The target was a cyclic nucleotide-binding domain-containing protein from Chloroflexota.

Target sequence: METLEPILTKHPFFAGLEKHYLELLTGCASNERYDAGEYLFREGDVASKFFIIRHGRVSVEVGVPGGSTILYTHDEGDVVGWSWLFSPYHWHYSGRAMELTRVIALDGVCLRTKCEQDPVLGYEFMKRFSHKMMQSLDFTRIQLLDLYGLHKDEATNR

Starting minibinder: GREEIARLIEEAFRTGSEEAFKKFFKAFGEMDDEDDRQEMAKALFDQFKNNPDIADKFIRAFG

A model of the two together, with the target as the first chain:
């Protein structure tokens, strides 16, 4: 089984994170493999993992009348599964492998514990989360979610 | 300063404004002072906990 630290070190999400922290994170890490069509996680289930994509493609899916729909995808060099970060720690969407997909899964409880014990690490994760939030202000993704009625309902429905 | 960034986070969560969030996130990512970083990271985390609809929206938008 290959060591995970070099893989984490090279992943763009961890750019600039000191080696000591990467070593700590390997204690939360495991290799996982998903065949095409398998769910990494399902909307509503307990969110216990954060996924670093090494190979393949993961669709982000939400429930709609009559089934589910794909909102967007993540592939090699990306991450998926941020629901572990906030209480009540339940998946806000489903993640499904579109092809053979290999990931490093980081245990959510382990990650939260390490970030709580070390505010520097906690800041580094919150900084990366905030960067993703700034990117997600992409007008199209937010409008797509509004169209499918995934917003909190108000009298002015648009 | 820290006071200005604290006002930016309050404005962002009070208004839900894209421009306010962008301004806060930029300032947050550029912080240098370790104590300020820790304080603002906690403040941001607490704001998302207190505003679950906003957290849900962002998490669903970027996965």
């Amino acid at each position: 089984m290959e060591t995970l630290e070099p893989i984490l070190t090279k992943h763009p999400f961890f750019a600039g994170l000191e080696k000591h922290y990467l070593e700590l994170l390997t204690g939360c890490a495991s290799n996982e493999r998903y065949d095409a069509g398998e769910y990494l996680f399902r909307e509503g289930d307990v969110a216990s993992k954060f996924f670093i994509i090494r190979h393949g493609r993961v669709s982000v899916e939400v429930g709609v009348p009559g089934g589910s729909t794909i909102l967007y995808t993540h592939d090699e060099g990306d991450v998926v599964g941020w629901s572990w970060l906030f209480s009540p720690y339940h998946w806000h969407y489903s993640g499904r492998a579109m092809e053979l997909t290999r990931v490093i899964a980081l245990d959510g409880v382990c990650l939260r514990t390490k970030c709580e014990q070390d505010p520097v690490l906690g800041y580094e994760f919150m900084k990366r989360f905030s960067h993703k939030m700034m990117q997600s202000l992409d007008f199209t993704r937010i409008q797509l979610l509004d169209l499918y009625g995934l917003h909190k309902d108000e009298a002015t429905n648009r | 300063g820290r006071e200005e960034i604290a006002r930016l986070i309050e404005e962002a969560f009070r208004t839900g404004s894209e421009e306010a969030f962008k301004k806060f996130f930029k300032a947050f990512g550029e912080m240098d002072d370790e104590d300020d970083r820790q304080e603002m990271a906690k403040a941001l985390f607490d704001q998302f906990k207190n505003n679950p609809d906003i957290a849900d929206k962002f998490i669903r938008a970027f996965g």

All structures and binding changes here came from a model's predictions for each variant, and none was measured.

## Design 1: Phe28Val

Scoring of Phe28Val placed it far below the starting design in predicted binding. In the binder's second helix, Phe28 had rested against the target's Tyr123, Met126, Lys127 and Ser130. With valine, the model could no longer place the binder reliably. A short, branched side chain probably could not cover the same stretch of target helix, so the starting design remained the template.

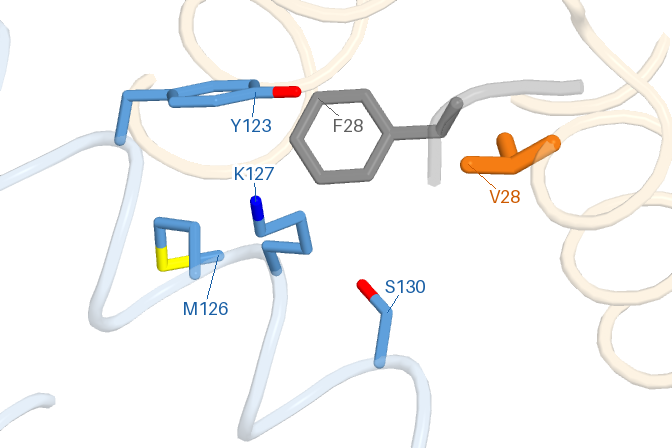
Phe28Val beside the target's Tyr123, Met126, Lys127 and Ser130, with the old side chain gray, the new one orange and target residues blue. Throughout, dashed lines are the polar contacts of just the one model drawn; the text follows the consensus of the predictions, so the two can differ.

## Design 2: Arg37His

I'd call Arg37His a predicted loss for binding. Arg37, in the binder's third helix, had lain against the target's Tyr123, and the histidine variant gave no trustworthy complex. Arginine's long chain and flat, charged tip suit an aromatic face, and histidine may have lacked the reach. It was dropped.

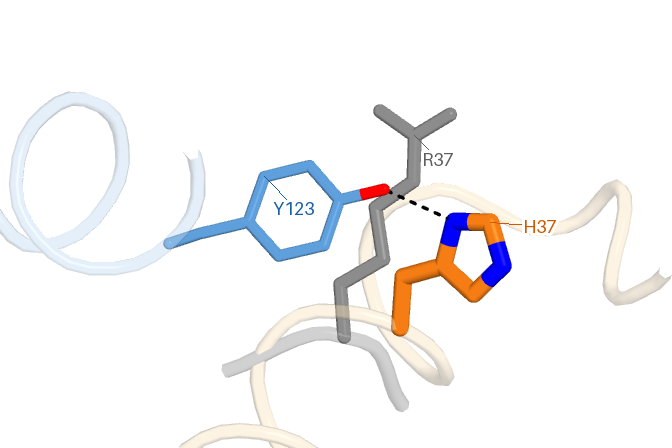
Arg37His with the target's Tyr123.

## Design 3: Leu44Trp

The sequence containing Leu44Trp was predicted to bind much more loosely. Leu44, also in the third helix, had touched the target's Met126, but with tryptophan no binding arrangement emerged clearly. Both residues are hydrophobic, so I suspect the indole was simply too large. Leucine stayed.

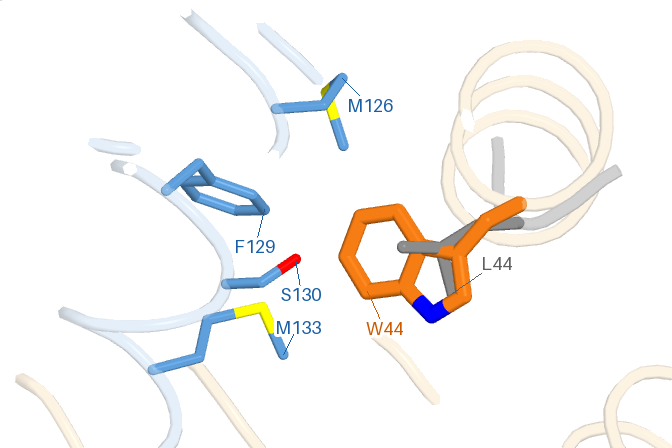
Leu44Trp near the target's Met126, Phe129, Ser130 and Met133.

## Design 4: Ala55Ser

Ala55Ser scored above the template in predicted binding. Ala55, in the binder's fourth helix, had had no consistent partner, whereas serine met the target's Phe86. The binder's Arg60 also gained a backbone hydrogen bond to target Tyr93, while binder residues 28, 41 and 48 lost contact with target Ser130, Met126 and Met133, respectively. The new hydroxyl showed no hydrogen bond to the target, so the benefit may have come from a small shift in seating. This became the template.

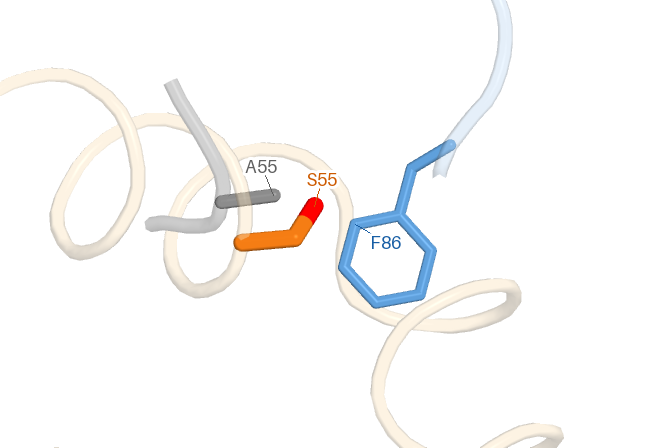
Ala55Ser with the target's Phe86.

## Design 5: Gly63Gln

I'd count Gly63Gln as a gain in modelled binding. The binder's C-terminal glycine had only grazed the target around Tyr72, Trp82 and Tyr93. Glutamine settled against the target's Val60, Trp82 and Tyr93, and hydrogen-bonded to Ser83 and the Trp82 backbone. The binder's Phe48 also picked up target Leu85 and backbone hydrogen bonds with Ser87, though binder Phe58 left target Leu137. Exchanging flexible glycine for a residue with a side chain may have steadied the tail, whether or not the amide mattered. The replacement was carried forward.

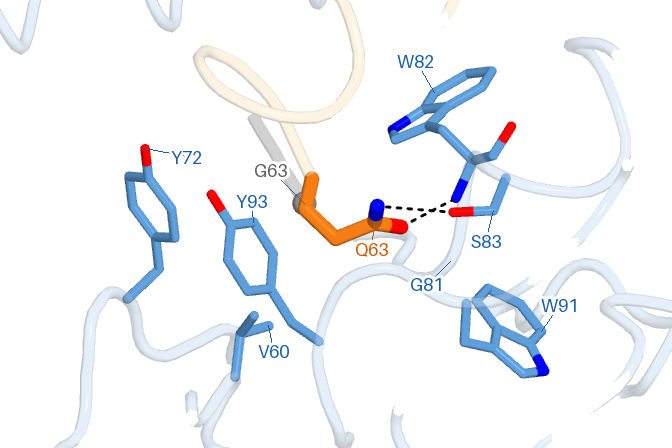
Gly63Gln among the target's Val60, Trp82, Ser83 and Tyr93.

## Design 6: Gly29Val + Phe48Leu

With Gly29Val + Phe48Leu, the binder was expected to hold the target more tightly. In the second helix, Gly29 had offered only a backbone hydrogen bond to the target's Tyr123, while valine reached Lys127, His131 and Met134. In the third helix, Leu48 kept phenylalanine's contacts with the target's Leu85, Phe86 and Phe129, and a backbone link to Ser87, but gave up Met126. The binder's Ala41 regained that methionine, and Leu44 added target Phe129.

Valine supplied nonpolar surface where there had been no side chain, and leucine preserved a hydrophobic fit with less bulk. Either could have helped, and both entered the template.

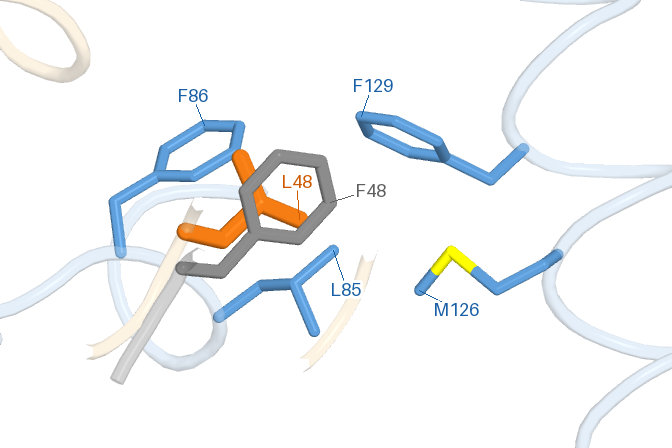
Phe48Leu with the target's Leu85, Phe86, Met126 and Phe129.

## Design 7: Ala41Phe

Scoring put Ala41Phe level with the template for predicted binding. Ala41, in the third helix, had sat against the target's Tyr123 and Met126, and the ring extended this to Cys115, Pro119 and Gly122. However, the binder's Phe28, Leu44 and Phe45 lost target Ser130, Phe129 and Gly122, respectively. There was apparently room for a ring, but its gains may have been offset by disturbing its neighbors. Alanine was retained.

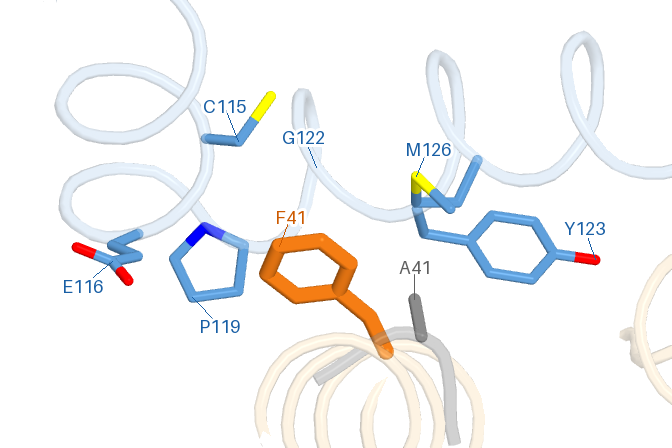
Ala41Phe against the target's Cys115, Pro119, Gly122, Tyr123 and Met126.

## Design 8: Arg60Met

I'd call Arg60Met neutral for predicted binding. Arg60, in the fourth helix, had engaged the target's Tyr93 through a backbone hydrogen bond. Methionine kept that bond, added another to target Tyr72 and leaned on Tyr93. The positive charge therefore seemed dispensable, as one might expect of a backbone interaction. The template was unchanged.

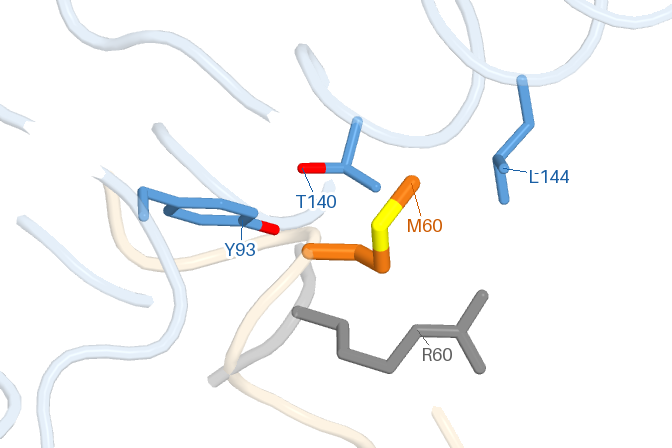
Arg60Met near the target's Tyr93, Thr140 and Leu144.

## Design 9: Leu48Tyr + Ile59Tyr

The sequence containing Leu48Tyr + Ile59Tyr bound far more loosely in the prediction. Tyr48 kept the target's Phe86 and Ser87 but traded Leu85 and Phe129 for Met126. In the fourth helix, Tyr59 retained isoleucine's contacts with the target's Phe86 and His92, adding Tyr93 and a hydrogen bond to Ser83. Farther off, binder residues 28, 29 and 41 each lost contact with part of the target helix.

Two large rings beside target Phe86 may have pushed the binder out of position, or a hydroxyl may have been unwelcome at 48, where phenylalanine had been tolerated. Neither replacement could be blamed alone, and both were discarded.

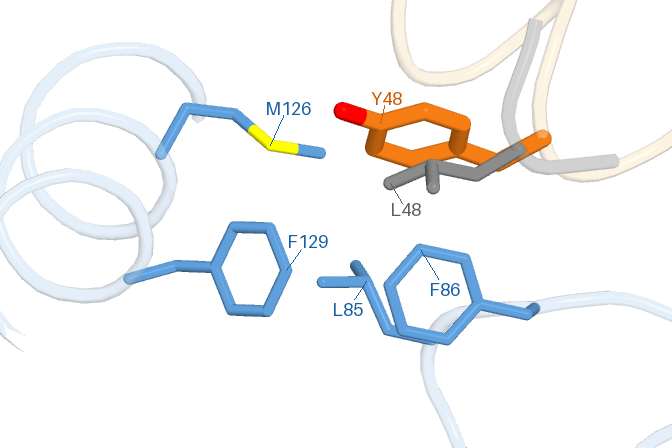
Leu48Tyr with the target's Leu85, Phe86, Met126 and Phe129.

## Design 10: Gln63Ala

Gln63Ala scored about even with the template in modelled binding. In this template, the terminal glutamine's only steady contact had been the target's Tyr93. Alanine touched target Tyr72 instead, and the binder's Phe62 gained a backbone hydrogen bond to target Ser136. Since a methyl group did about as well, glutamine's earlier advantage over glycine probably did not depend on its amide. Glutamine stayed nonetheless.

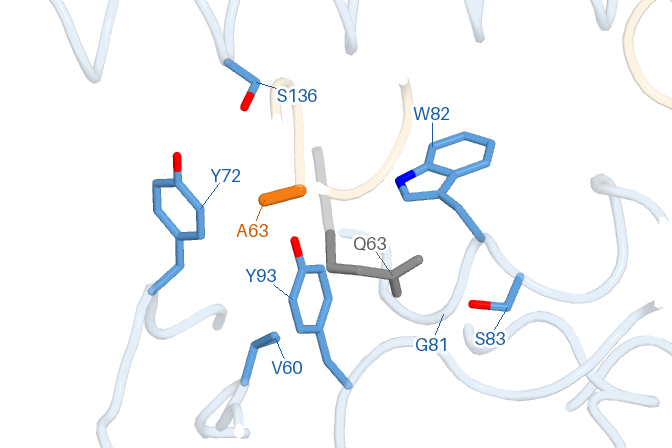
Gln63Ala near the target's Tyr72, Trp82, Tyr93 and Ser136.

## Design 11: Phe45Arg

I'd judge Phe45Arg a heavy loss for predicted binding. From the third helix, Phe45 had nestled among the target's Leu85, Cys115, Gly122 and Met126. With arginine, the model found no convincing docking. Putting a charge into this largely nonpolar site, while removing the ring that filled it, was probably too costly. It was rejected.

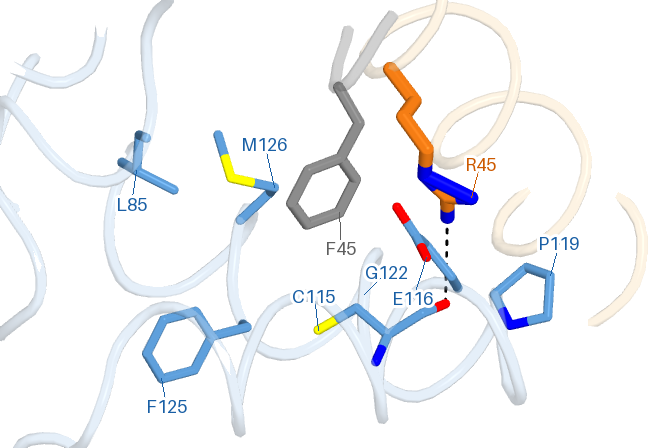
Phe45Arg among the target's Leu85, Cys115, Gly122 and Met126.

## Design 12: Leu44Phe

The Leu44Phe sequence was computed to bind much more weakly. Leu44 by now lay against both Met126 and Phe129 of the target, and phenylalanine left the binder's placement uncertain. Together with the tryptophan result, this suggested a snug space that accepted leucine but not a rigid aromatic ring. Leucine was kept.

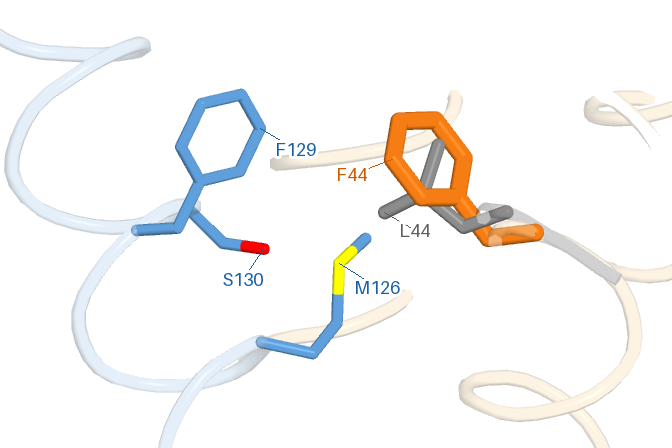
Leu44Phe with the target's Met126, Phe129 and Ser130.

## Design 13: Ile59Val

Scoring left Ile59Val alongside the template in predicted binding. Valine touched the target's Phe86 and His92 just as isoleucine had, so isoleucine's extra carbon appeared to contribute little. The template did not change.

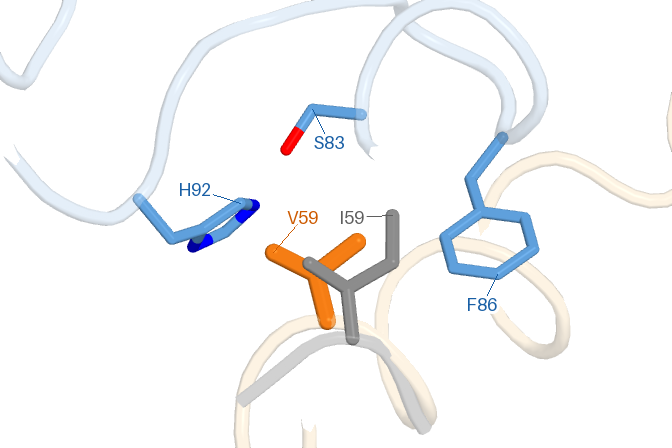
Ile59Val beside the target's Ser83, Phe86 and His92.

## Design 14: Lys49Arg

I'd rate Lys49Arg as making no real difference to expected binding. Both residues, in the third helix, made a backbone hydrogen bond to the target's Ser87. The binder's Ile59 gained contact with target Trp82, and Gln63 a backbone bond to target Tyr72, without evident benefit. Exchanging one long, positive side chain for another presumably altered little, and lysine remained.

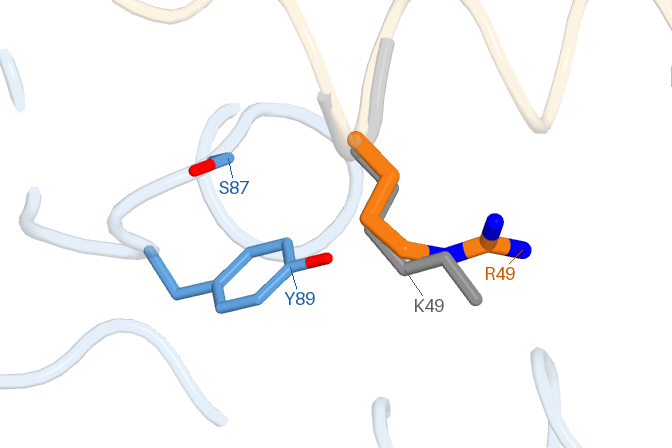
Lys49Arg near the target's Ser87 and Tyr89.

## Design 15: Phe28Met

The sequence containing Phe28Met was predicted to bind more loosely. Methionine kept the target's Tyr123, Met126 and Ser130, and added a backbone hydrogen bond to Tyr123, but did not reach Lys127. The binder's Val29 also slipped from target Lys127 to Ser130, and Gln38 lost target Val120. Methionine's length may have preserved a pose that valine could not, while still falling short of a broad, flat ring. Phenylalanine stayed.

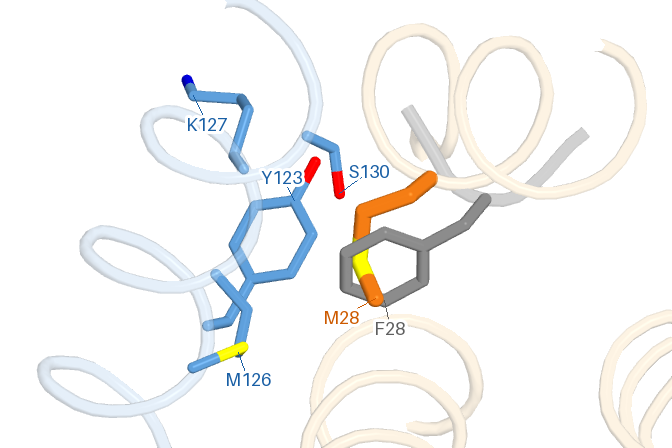
Phe28Met against the target's Tyr123, Met126, Lys127 and Ser130.

## Design 16: Leu44Pro + Ala61Ser

Leu44Pro + Ala61Ser scored far below the template for predicted binding. Leu44 had bridged the target's Met126 and Phe129, while Ala61, at the end of the fourth helix, had merely brushed target Tyr72, Ser136 and Thr140. The variant gave no dependable complex. Proline was my main suspect, since it disrupts helices and this position had already proved sensitive, but the serine was never tested alone. Neither was kept.

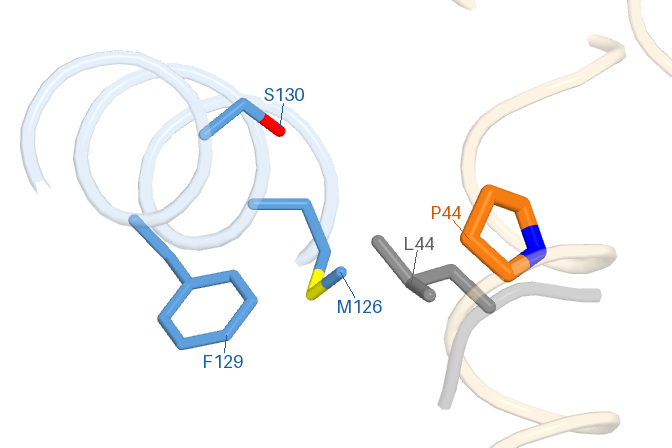
Leu44Pro with the target's Met126, Phe129 and Ser130.

## Design 17: Ile59Ala

I'd call Ile59Ala a win for predicted binding. Alanine still touched the target's Phe86 and His92. The binder's Arg60 now rested on His92 as well, and Leu48 gained a further backbone hydrogen bond to target Ser87, although binder Glu18 came near the like-charged target Asp138. A small side chain may have let the fourth helix settle more comfortably, which would fit valine's neutrality and the poor showing of the pair containing Tyr59. Alanine was carried forward.

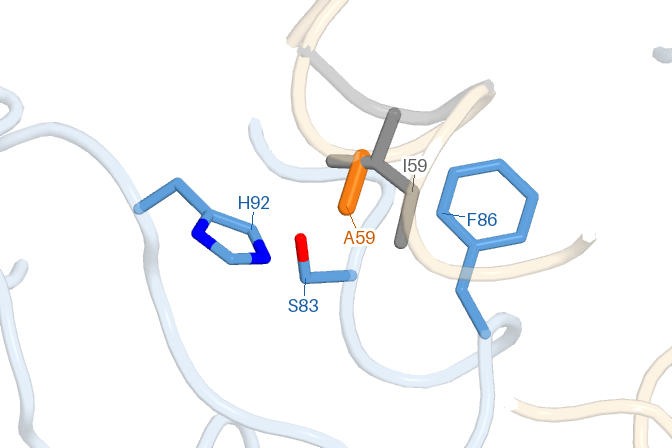
Ile59Ala beside the target's Ser83, Phe86 and His92.

## The resulting binder

The best design combined Gly29Val + Phe48Leu + Ala55Ser + Ile59Ala + Gly63Gln. Its predicted binding was far better than the starting design's, and its interface was modelled with confidence.

Final sequence: GREEIARLIEEAFRTGSEEAFKKFFKAFVEMDDEDDRQEMAKALFDQLKNNPDISDKFARAFQ

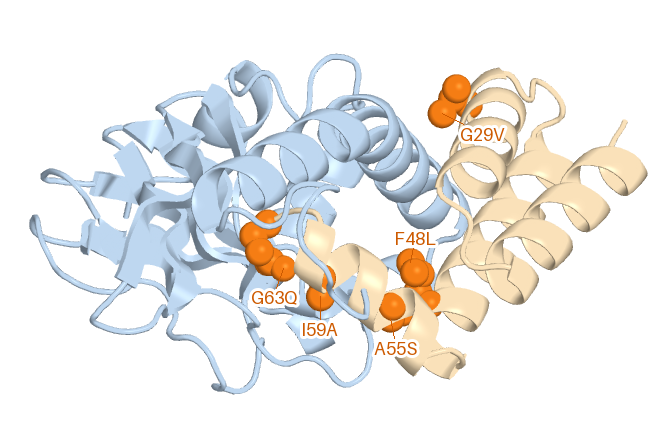
The final complex, with the target pale blue, the binder pale orange and side chains that differ from the start as orange spheres.

## What this target wants

The predictions favored a closely fitted hydrophobic face against the target helix running through Tyr123, Met126 and Phe129. On the binder, that meant an aromatic ring at 28, leucine at 44 and phenylalanine at 45, with arginine preferred to histidine at 37. Valine at 29 and leucine at 48 were favored as a pair. The binder's Phe25, Phe58 and Phe62 also covered target Met133 and its surroundings, though none was varied.

Beside the target's Phe86 and His92, the model preferred small binder residues, serine at 55 and alanine at 59. At the terminal position, 63, glutamine beat glycine and alanine did about as well as glutamine. Positions 41, 49 and 60 tolerated the replacements tried without improving.

The predictions argued against losing the ring at 28, putting an aromatic at 44, burying a charge at 45, or placing tyrosines at both 48 and 59. Proline in the third helix was also suspect. Adding contacts at one residue did not reliably help, and the favored side chains seemed to be those that fitted their own space while leaving the rest of the binder well seated.